# Substitutions in a nanobody against a LytR/AlgR response regulator

The target is a response regulator of the LytR/AlgR family from Flavobacterium, possibly a single domain of the full protein.

Target sequence: MEGETGTDILYIESLSNYMKLYSAKLNLPLIIYGSLSSIASEIDSNNFVQVHRSFIVNVAKIKTVTFKTLTMSNGEMIPVGRKYKILLDSFFK

Starting nanobody (VHH), 124 residues: DVQLVESGGGLVQPGGSLRLSCAYSGSGYILLGVDWYRQAPGKERELVAGILRQRITGADSTNYADSVKGRFTISRDSAKNTVYLQMNSLKPEDTAVYYCNALYRYGYEYNNYWGQGTQVTVSS

Computed backbone of the complex, before any changes:
């Protein structure tokens, strides 16, 4: 897998024992083996936050946040899990 | 349109070997990877091994459960549209129904498809 310097990751979605890495540079996600916890240790924690059991997002790429969802800069809507809301809100004051 | 056909299961003595095959097909579908799962009686289905084509490098990435590392090897023969699971040094605890699961892409949709399973029995 290429390093982070070659991609601009929007969000990461878990898919079974895989992860889908969505990037503004690619029209299809990269698919890799792993878990959200394992990718979090390899990616910038200052800009990435888990918002759902199945999603980690780049906070710099969030367009809007509503009651139970958020919208990424590319228009994709991502669910926000209840237990993840507190940490997400801390990025916005 | 998607078909997965498992074969190669059977009865083998402890320490023996088997090779499982997962033949895949599907017009208009792009195969990204195949995982092997197994399910022993009374237990939940568990991942055994997987192989995934890395889109950017074109190389295959593999994944193994700790219980099978060093004993099982997954491989792909793209010319035959088949993924193999070579199982060496088999133990009674490897007894299970083995399933292949294919990850396909059609357009922008990603879907998993399951085979029907093949029985592996390791018994003295």

The site comprises target strand residues L15, Y18, K20, L30, I31, I32 and Y33, together with loop residues S16, N17, N27, L28 and P29. It offers aliphatic and aromatic surface interspersed with polar groups.

All structures here are computed, as is every verdict on whether a change helps, harms or preserves binding; nothing is measured. Numbering runs sequentially along each chain and follows no antibody scheme. Substitutions are always in the binder. Each variant is made from and compared with the baseline, the best design so far, which is initially the starting nanobody.

## Variant 1: I51T/L103G

I51T/L103G is much less likely to bind, by the model. In the baseline, I51 of CDR2 hydrogen-bonds through its backbone to target Y33, and L103 of CDR3 packs against target Y18. The variant has no reliable pose. Threonine keeps the backbone groups, whereas glycine removes the side chain altogether, so lost packing on the tyrosine is a plausible cause, though the pair cannot be separated.

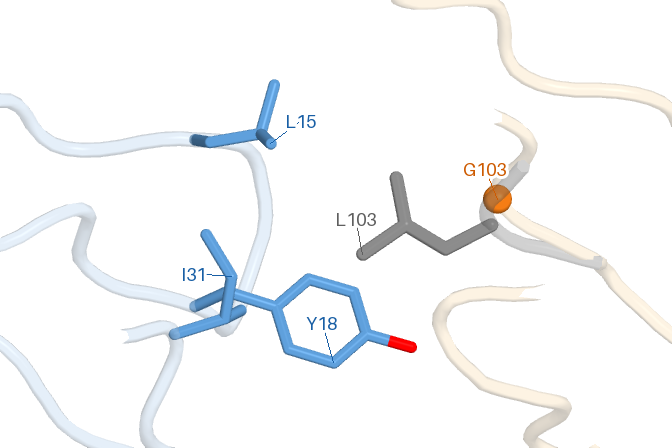
L103G beside target L15, Y18 and I31, with the old side chain gray, the new one orange and the target's residues blue. In every panel, a dashed line is a polar contact in that particular model; the text counts only contacts that most of the models share.

## Variant 2: L52I/Y108H

The predicted effect of L52I/Y108H is negative. L52 of CDR2 normally lies against target Y18, I31, I32 and Y33, while Y108 of CDR3 rests on target L28. The model cannot place the variant with confidence. Isoleucine branches closer to the backbone than leucine and may fit this surface poorly, and histidine offers the target leucine a smaller, more polar ring.

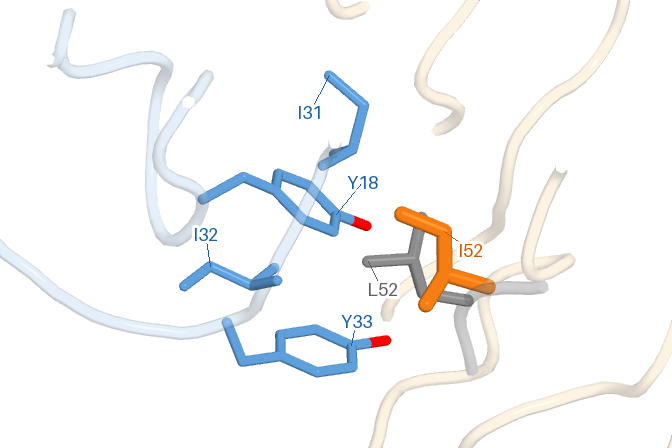
L52I with target Y18, I31, I32 and Y33.

## Variant 3: L32Y/Y108E

L32Y/Y108E is predicted to bind more weakly, and its position on the target is uncertain. Binder L32, in CDR1, only grazes target I31, so tyrosine may add bulk where it is of little use. Glutamate at 108 replaces the ring on target L28 with a charge, an unpromising partner for a hydrocarbon side chain.

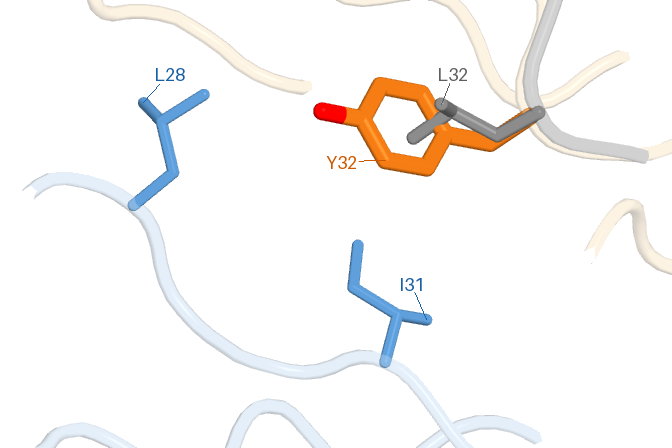
L32Y near target L28 and I31.

## Variant 4: G50T/L52M

G50T/L52M brings a large predicted loss. G50 of CDR2 makes only slight contact with target Y33, and no dependable pose emerges after the change. Threonine may need room that glycine leaves free. Methionine keeps position 52 hydrophobic but trades a compact branch for a flexible chain, which could fit target I31, I32 and Y33 less closely.

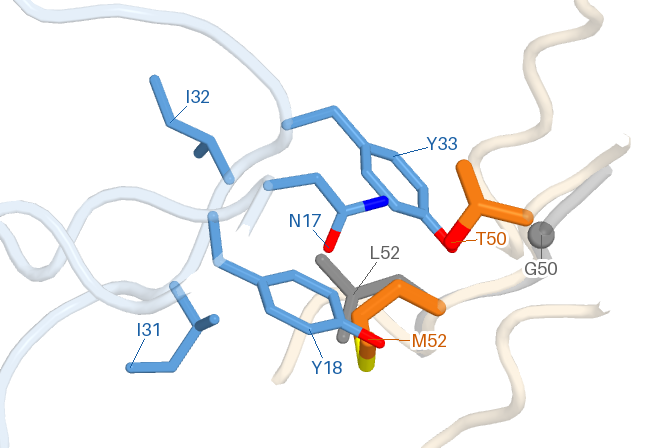
G50T/L52M with target N17, Y18, I31, I32 and Y33.

## Variant 5: L32V/L52Y

With L32V/L52Y, the predicted effect is strongly negative. Valine shortens a binder side chain that scarcely reaches target I31, while tyrosine puts a large ring where L52 meets target Y18 and the I31 to Y33 strand. Crowding at 52 seems the likelier problem, but the variant has no settled pose in which to check it.

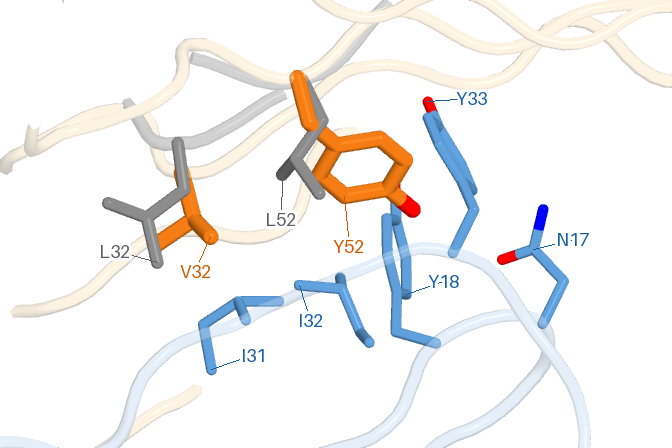
L32V/L52Y with target N17, Y18, I31, I32 and Y33.

## Variant 6: Q54F/R105L

Q54F/R105L is less likely to bind, by the model. Q54 of CDR2 brushes target I31 and I32, and R105 of CDR3 packs against target L28. Both replacements are hydrophobic and might seem suited to these neighbors, yet no convincing complex forms. The baseline contacts do not explain the loss.

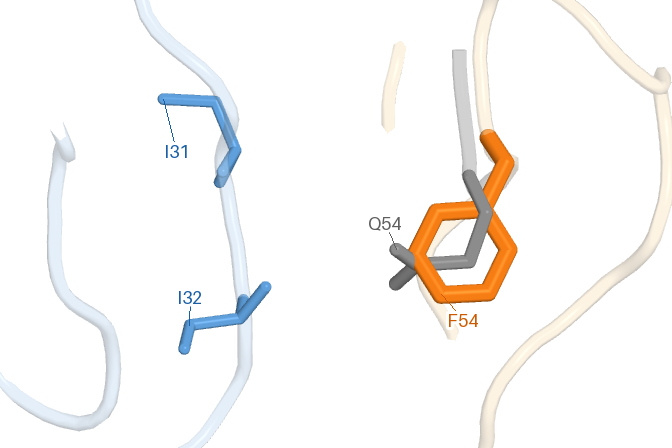
Q54F near target I31 and I32.

## Variant 7: L52I/R105K

L52I/R105K gives a predicted loss and no well-defined pose. Lysine retains the charge and an aliphatic stretch that could lie on target L28, as R105 does. L52I has now accompanied a loss with different partners, which suggests that leucine's shape matters against target I31 to Y33, although L52I is not tested alone.

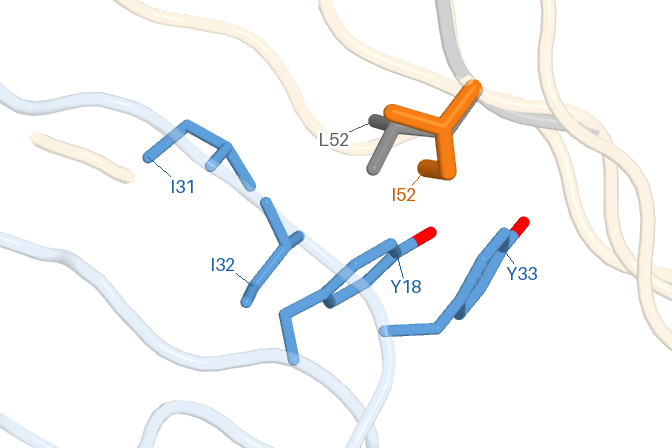
L52I against target Y18, I31, I32 and Y33.

## Variant 8: I56R/Y110F

I56R/Y110F is predicted to bind far more weakly. In the baseline, I56 of CDR2 contacts target E2 and L30, and Y110 of CDR3 lies across target K20, P29 and I31. The variant's placement is unresolved. Arginine could in principle pair with the glutamate, but it gives up compact hydrophobic contact with the leucine. Phenylalanine keeps the ring at 110 and loses a hydroxyl that may suit the polar surroundings of target K20.

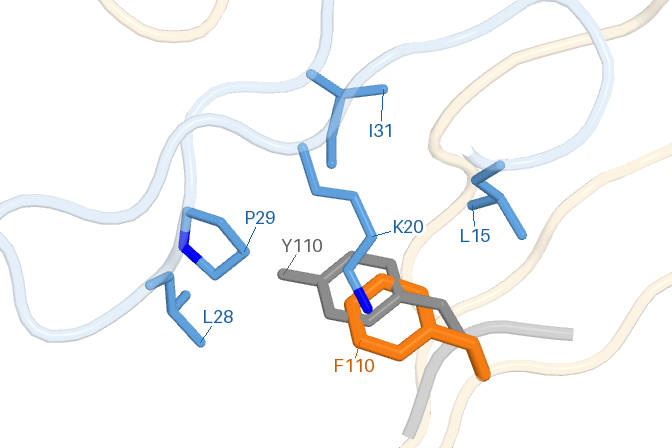
Y110F with target L15, K20, L28, P29 and I31.

## Variant 9: I51W/L52F

For I51W/L52F, the model predicts a large loss. These neighbors supply the backbone hydrogen bond to target Y33 and the packing around it, and the variant yields no trustworthy pose. Adjacent aromatic side chains may distort this part of CDR2 or hold it away from the target strand.

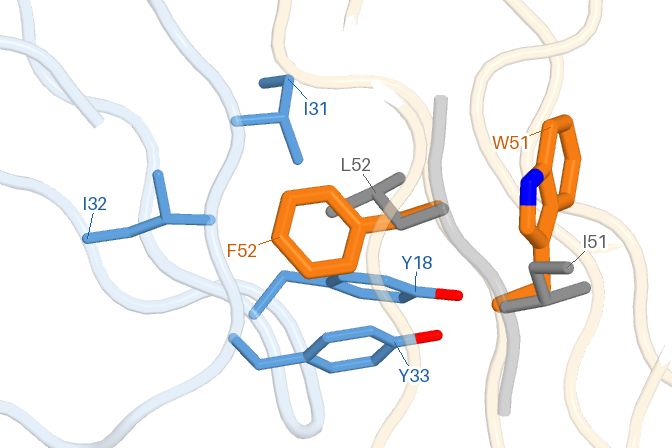
I51W/L52F with target Y18, I31, I32 and Y33.

## Variant 10: R105Q/G107P

R105Q/G107P leaves predicted binding essentially unchanged. Q105 packs against target L28 as the arginine did, so a positive charge appears unnecessary here. G107 of CDR3 just reaches target L28, and P107 lightly touches both N27 and L28 of the target.

Elsewhere, binder Y110 gains a hydrogen bond to the backbone of target P29 but leaves target K20. Binder R55 loses its hydrogen bond to the backbone of target L28, and binder Y108 no longer packs on that residue. These shifts may roughly cancel. The starting design remains the baseline.

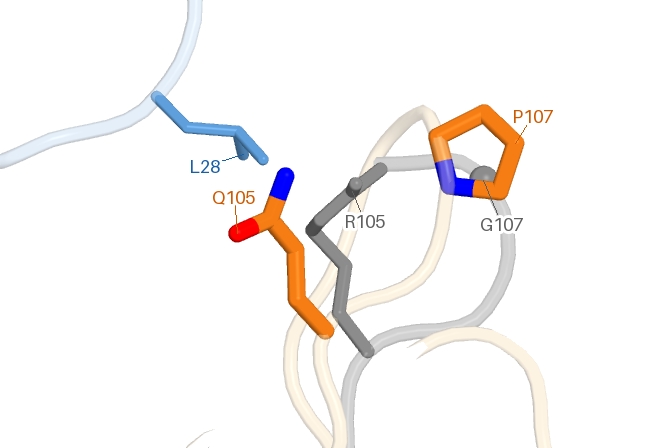
R105Q/G107P beside target L28.

## Variant 11: L32N/D35E

L32N/D35E is far less likely to bind, by the model, which finds no reliable arrangement for it. D35 of CDR1 hydrogen-bonds to target N17, Y18 and Y33. Glutamate preserves the charge, but its extra methylene could carry the carboxylate past these partners. Asparagine at binder position 32 also makes a marginal hydrophobic contact with target I31 polar.

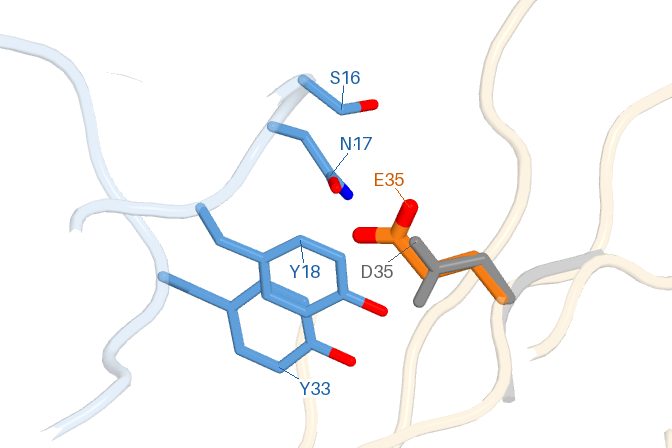
D35E among target S16, N17, Y18 and Y33.

## Variant 12: I51M/Y108T

The predicted effect of I51M/Y108T is strongly negative, with no clear pose. Threonine offers target L28 much less surface than Y108, although variant 10 gives up that contact without a net cost. Methionine can still make the backbone bond to target Y33, so any harm at 51 may be indirect, through the shape of CDR2.

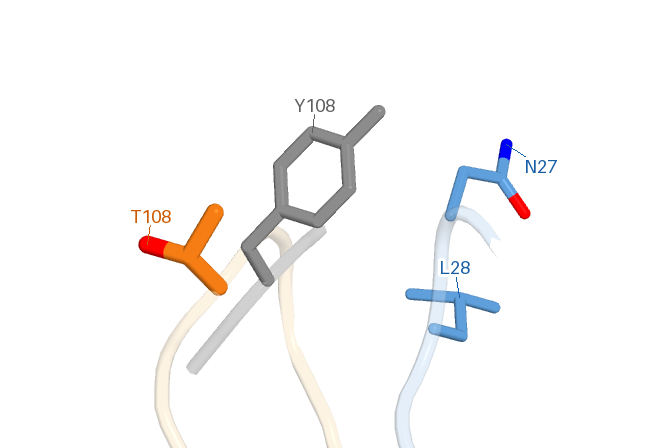
Y108T near target N27 and L28.

## Variant 13: I51F/Y110D

I51F/Y110D is predicted to bind much more weakly and cannot be positioned reliably. Aspartate might be attracted to target K20, but it cannot cover target P29 and I31 as the Y110 ring does. Phenylalanine at 51 again alters the residue whose backbone meets target Y33. Either change could be responsible.

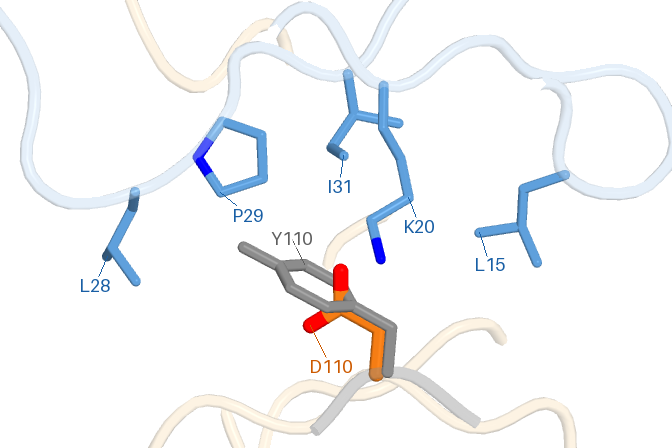
Y110D with target L15, K20, L28, P29 and I31.

## Variant 14: Y29R/G33A

Y29R/G33A brings a large predicted gain. Both positions lie in the binder's CDR1. Position 29 makes no lasting target contact as either tyrosine or arginine. Binder G33 only skims target Y18, whereas A33 packs against it, and binder L52 gives up its own contact with that ring.

The added methyl group plausibly fills a small gap, and alanine may also restrain the backbone. Y29R could contribute indirectly, so the credit belongs to the pair. This variant becomes the baseline.

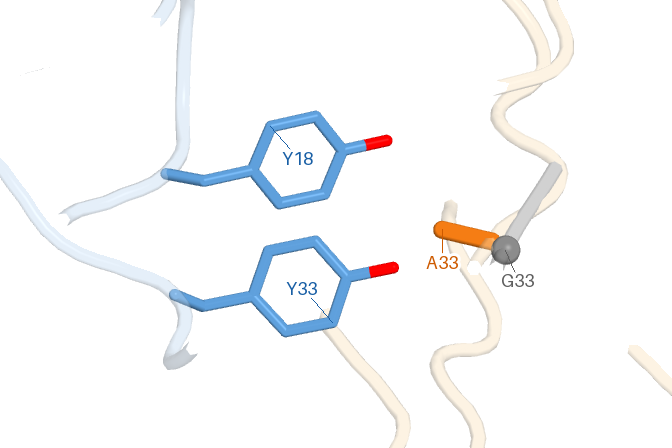
G33A beside target Y18 and Y33.

## Variant 15: G107K/Y110T

Against the new baseline, G107K/Y110T is much less likely to bind, by the model. Y110 in this baseline covers target L15 as well as K20, P29 and I31, and G107 lightly touches target L28. The variant has no secure pose. Threonine is probably too small to span that patch, while lysine adds bulk and charge near the target leucine.

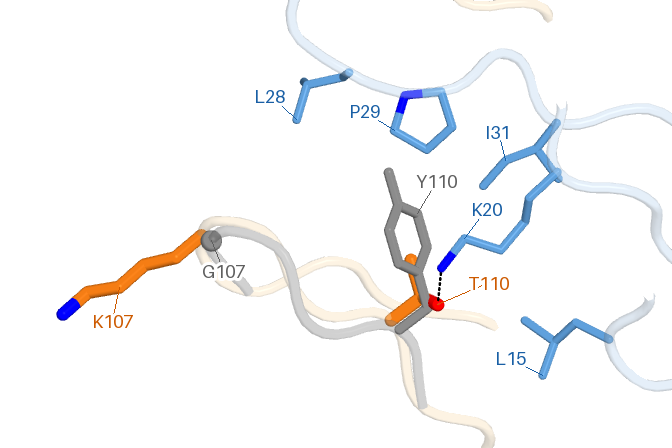
G107K/Y110T with target L15, K20, L28, P29 and I31.

## Variant 16: D35Q/Y108W

D35Q/Y108W produces a large predicted loss and leaves the binding mode undetermined. Glutamine lengthens and neutralizes the side chain that bonds to target N17, Y18 and Y33, and tryptophan enlarges the ring on target L28. Together with variant 11, this suggests that aspartate's short reach matters, though each result includes a second substitution.

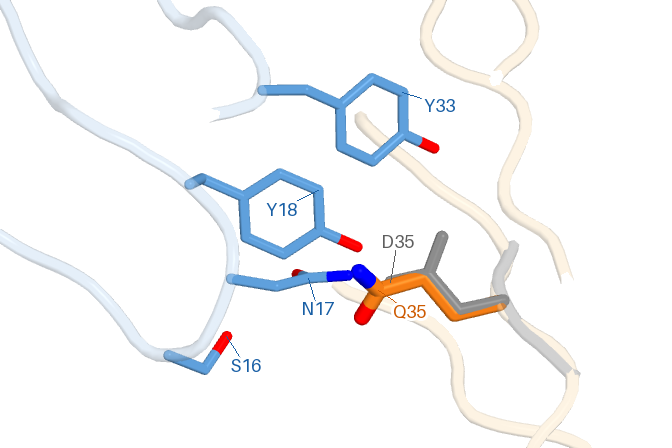
D35Q among target S16, N17, Y18 and Y33.

## Variant 17: I56L/N112L

I56L/N112L is predicted to bind more tightly. L56 packs against target L30, just as I56 does in the baseline. In CDR3, N112 grazes target S16 and Y18, and L112 keeps those light contacts while also reaching target L15. A hydrophobic side chain may suit this edge better than an amide, but the contact changes are small and neither substitution is isolated. Both are carried forward.

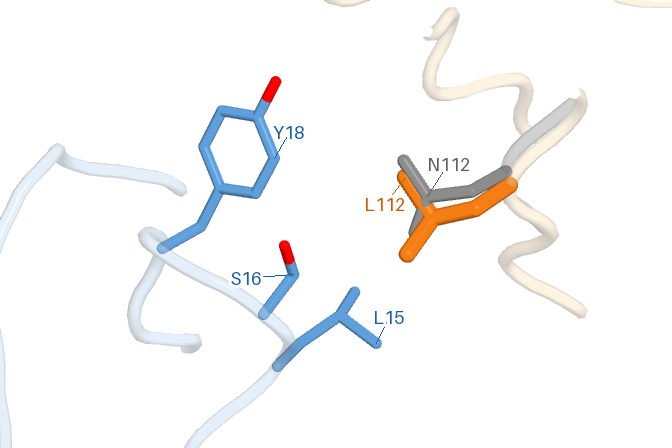
N112L near target L15, S16 and Y18.

## The resulting design

The best design overall is variant 17, which carries Y29R/G33A/I56L/N112L. It is predicted to bind far more tightly than the starting nanobody, and its modelled interface is moderately confident.

Final sequence: DVQLVESGGGLVQPGGSLRLSCAYSGSGRILLAVDWYRQAPGKERELVAGILRQRLTGADSTNYADSVKGRFTISRDSAKNTVYLQMNSLKPEDTAVYYCNALYRYGYEYNLYWGQGTQVTVSS

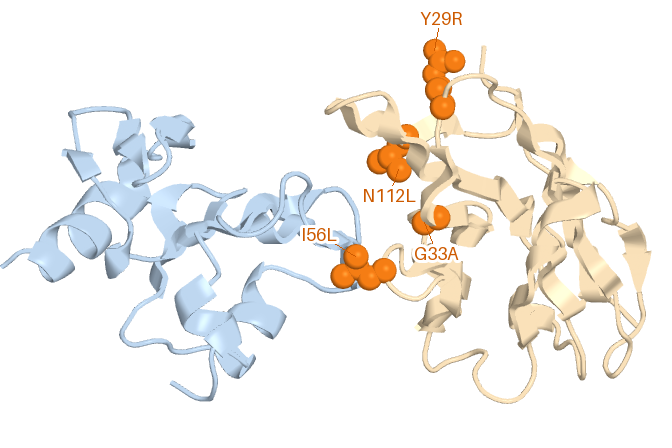
The whole complex, with the target pale blue, the binder pale orange and the side chains that differ from the start as orange spheres.

## What this target wants from a binder

Because all substitutions come in pairs, preferences at single positions are inferences. The predictions favor a short carboxylate at binder position 35, hydrogen-bonded to target N17, Y18 and Y33. Around it, binder A33 packs against target Y18, and binder L103 against target L15 and Y18. The framework contributes too: Y37 hydrogen-bonds to target S16, L47 rests on target N17, and N63 lies against target Y33.

Along the target's L30 to Y33 strand, the predictions favor medium-sized aliphatic residues in the binder: isoleucine at 51 with its backbone bond, leucine at 52, and leucine or isoleucine at 56. In CDR3, they favor tyrosine at 110 over target K20, P29 and I31, and retaining Y108 beside target L28. Position 105 accepts arginine or, alongside P107, glutamine.

The changes to avoid are those that accompany predicted losses: lengthening binder D35, replacing I51, L52, Y108 or Y110 even conservatively, and removing the L103 side chain. The predicted gains leave those residues intact and add modest hydrophobic surface near target Y18 and L15, with A33 paired with R29 and L112 paired with L56.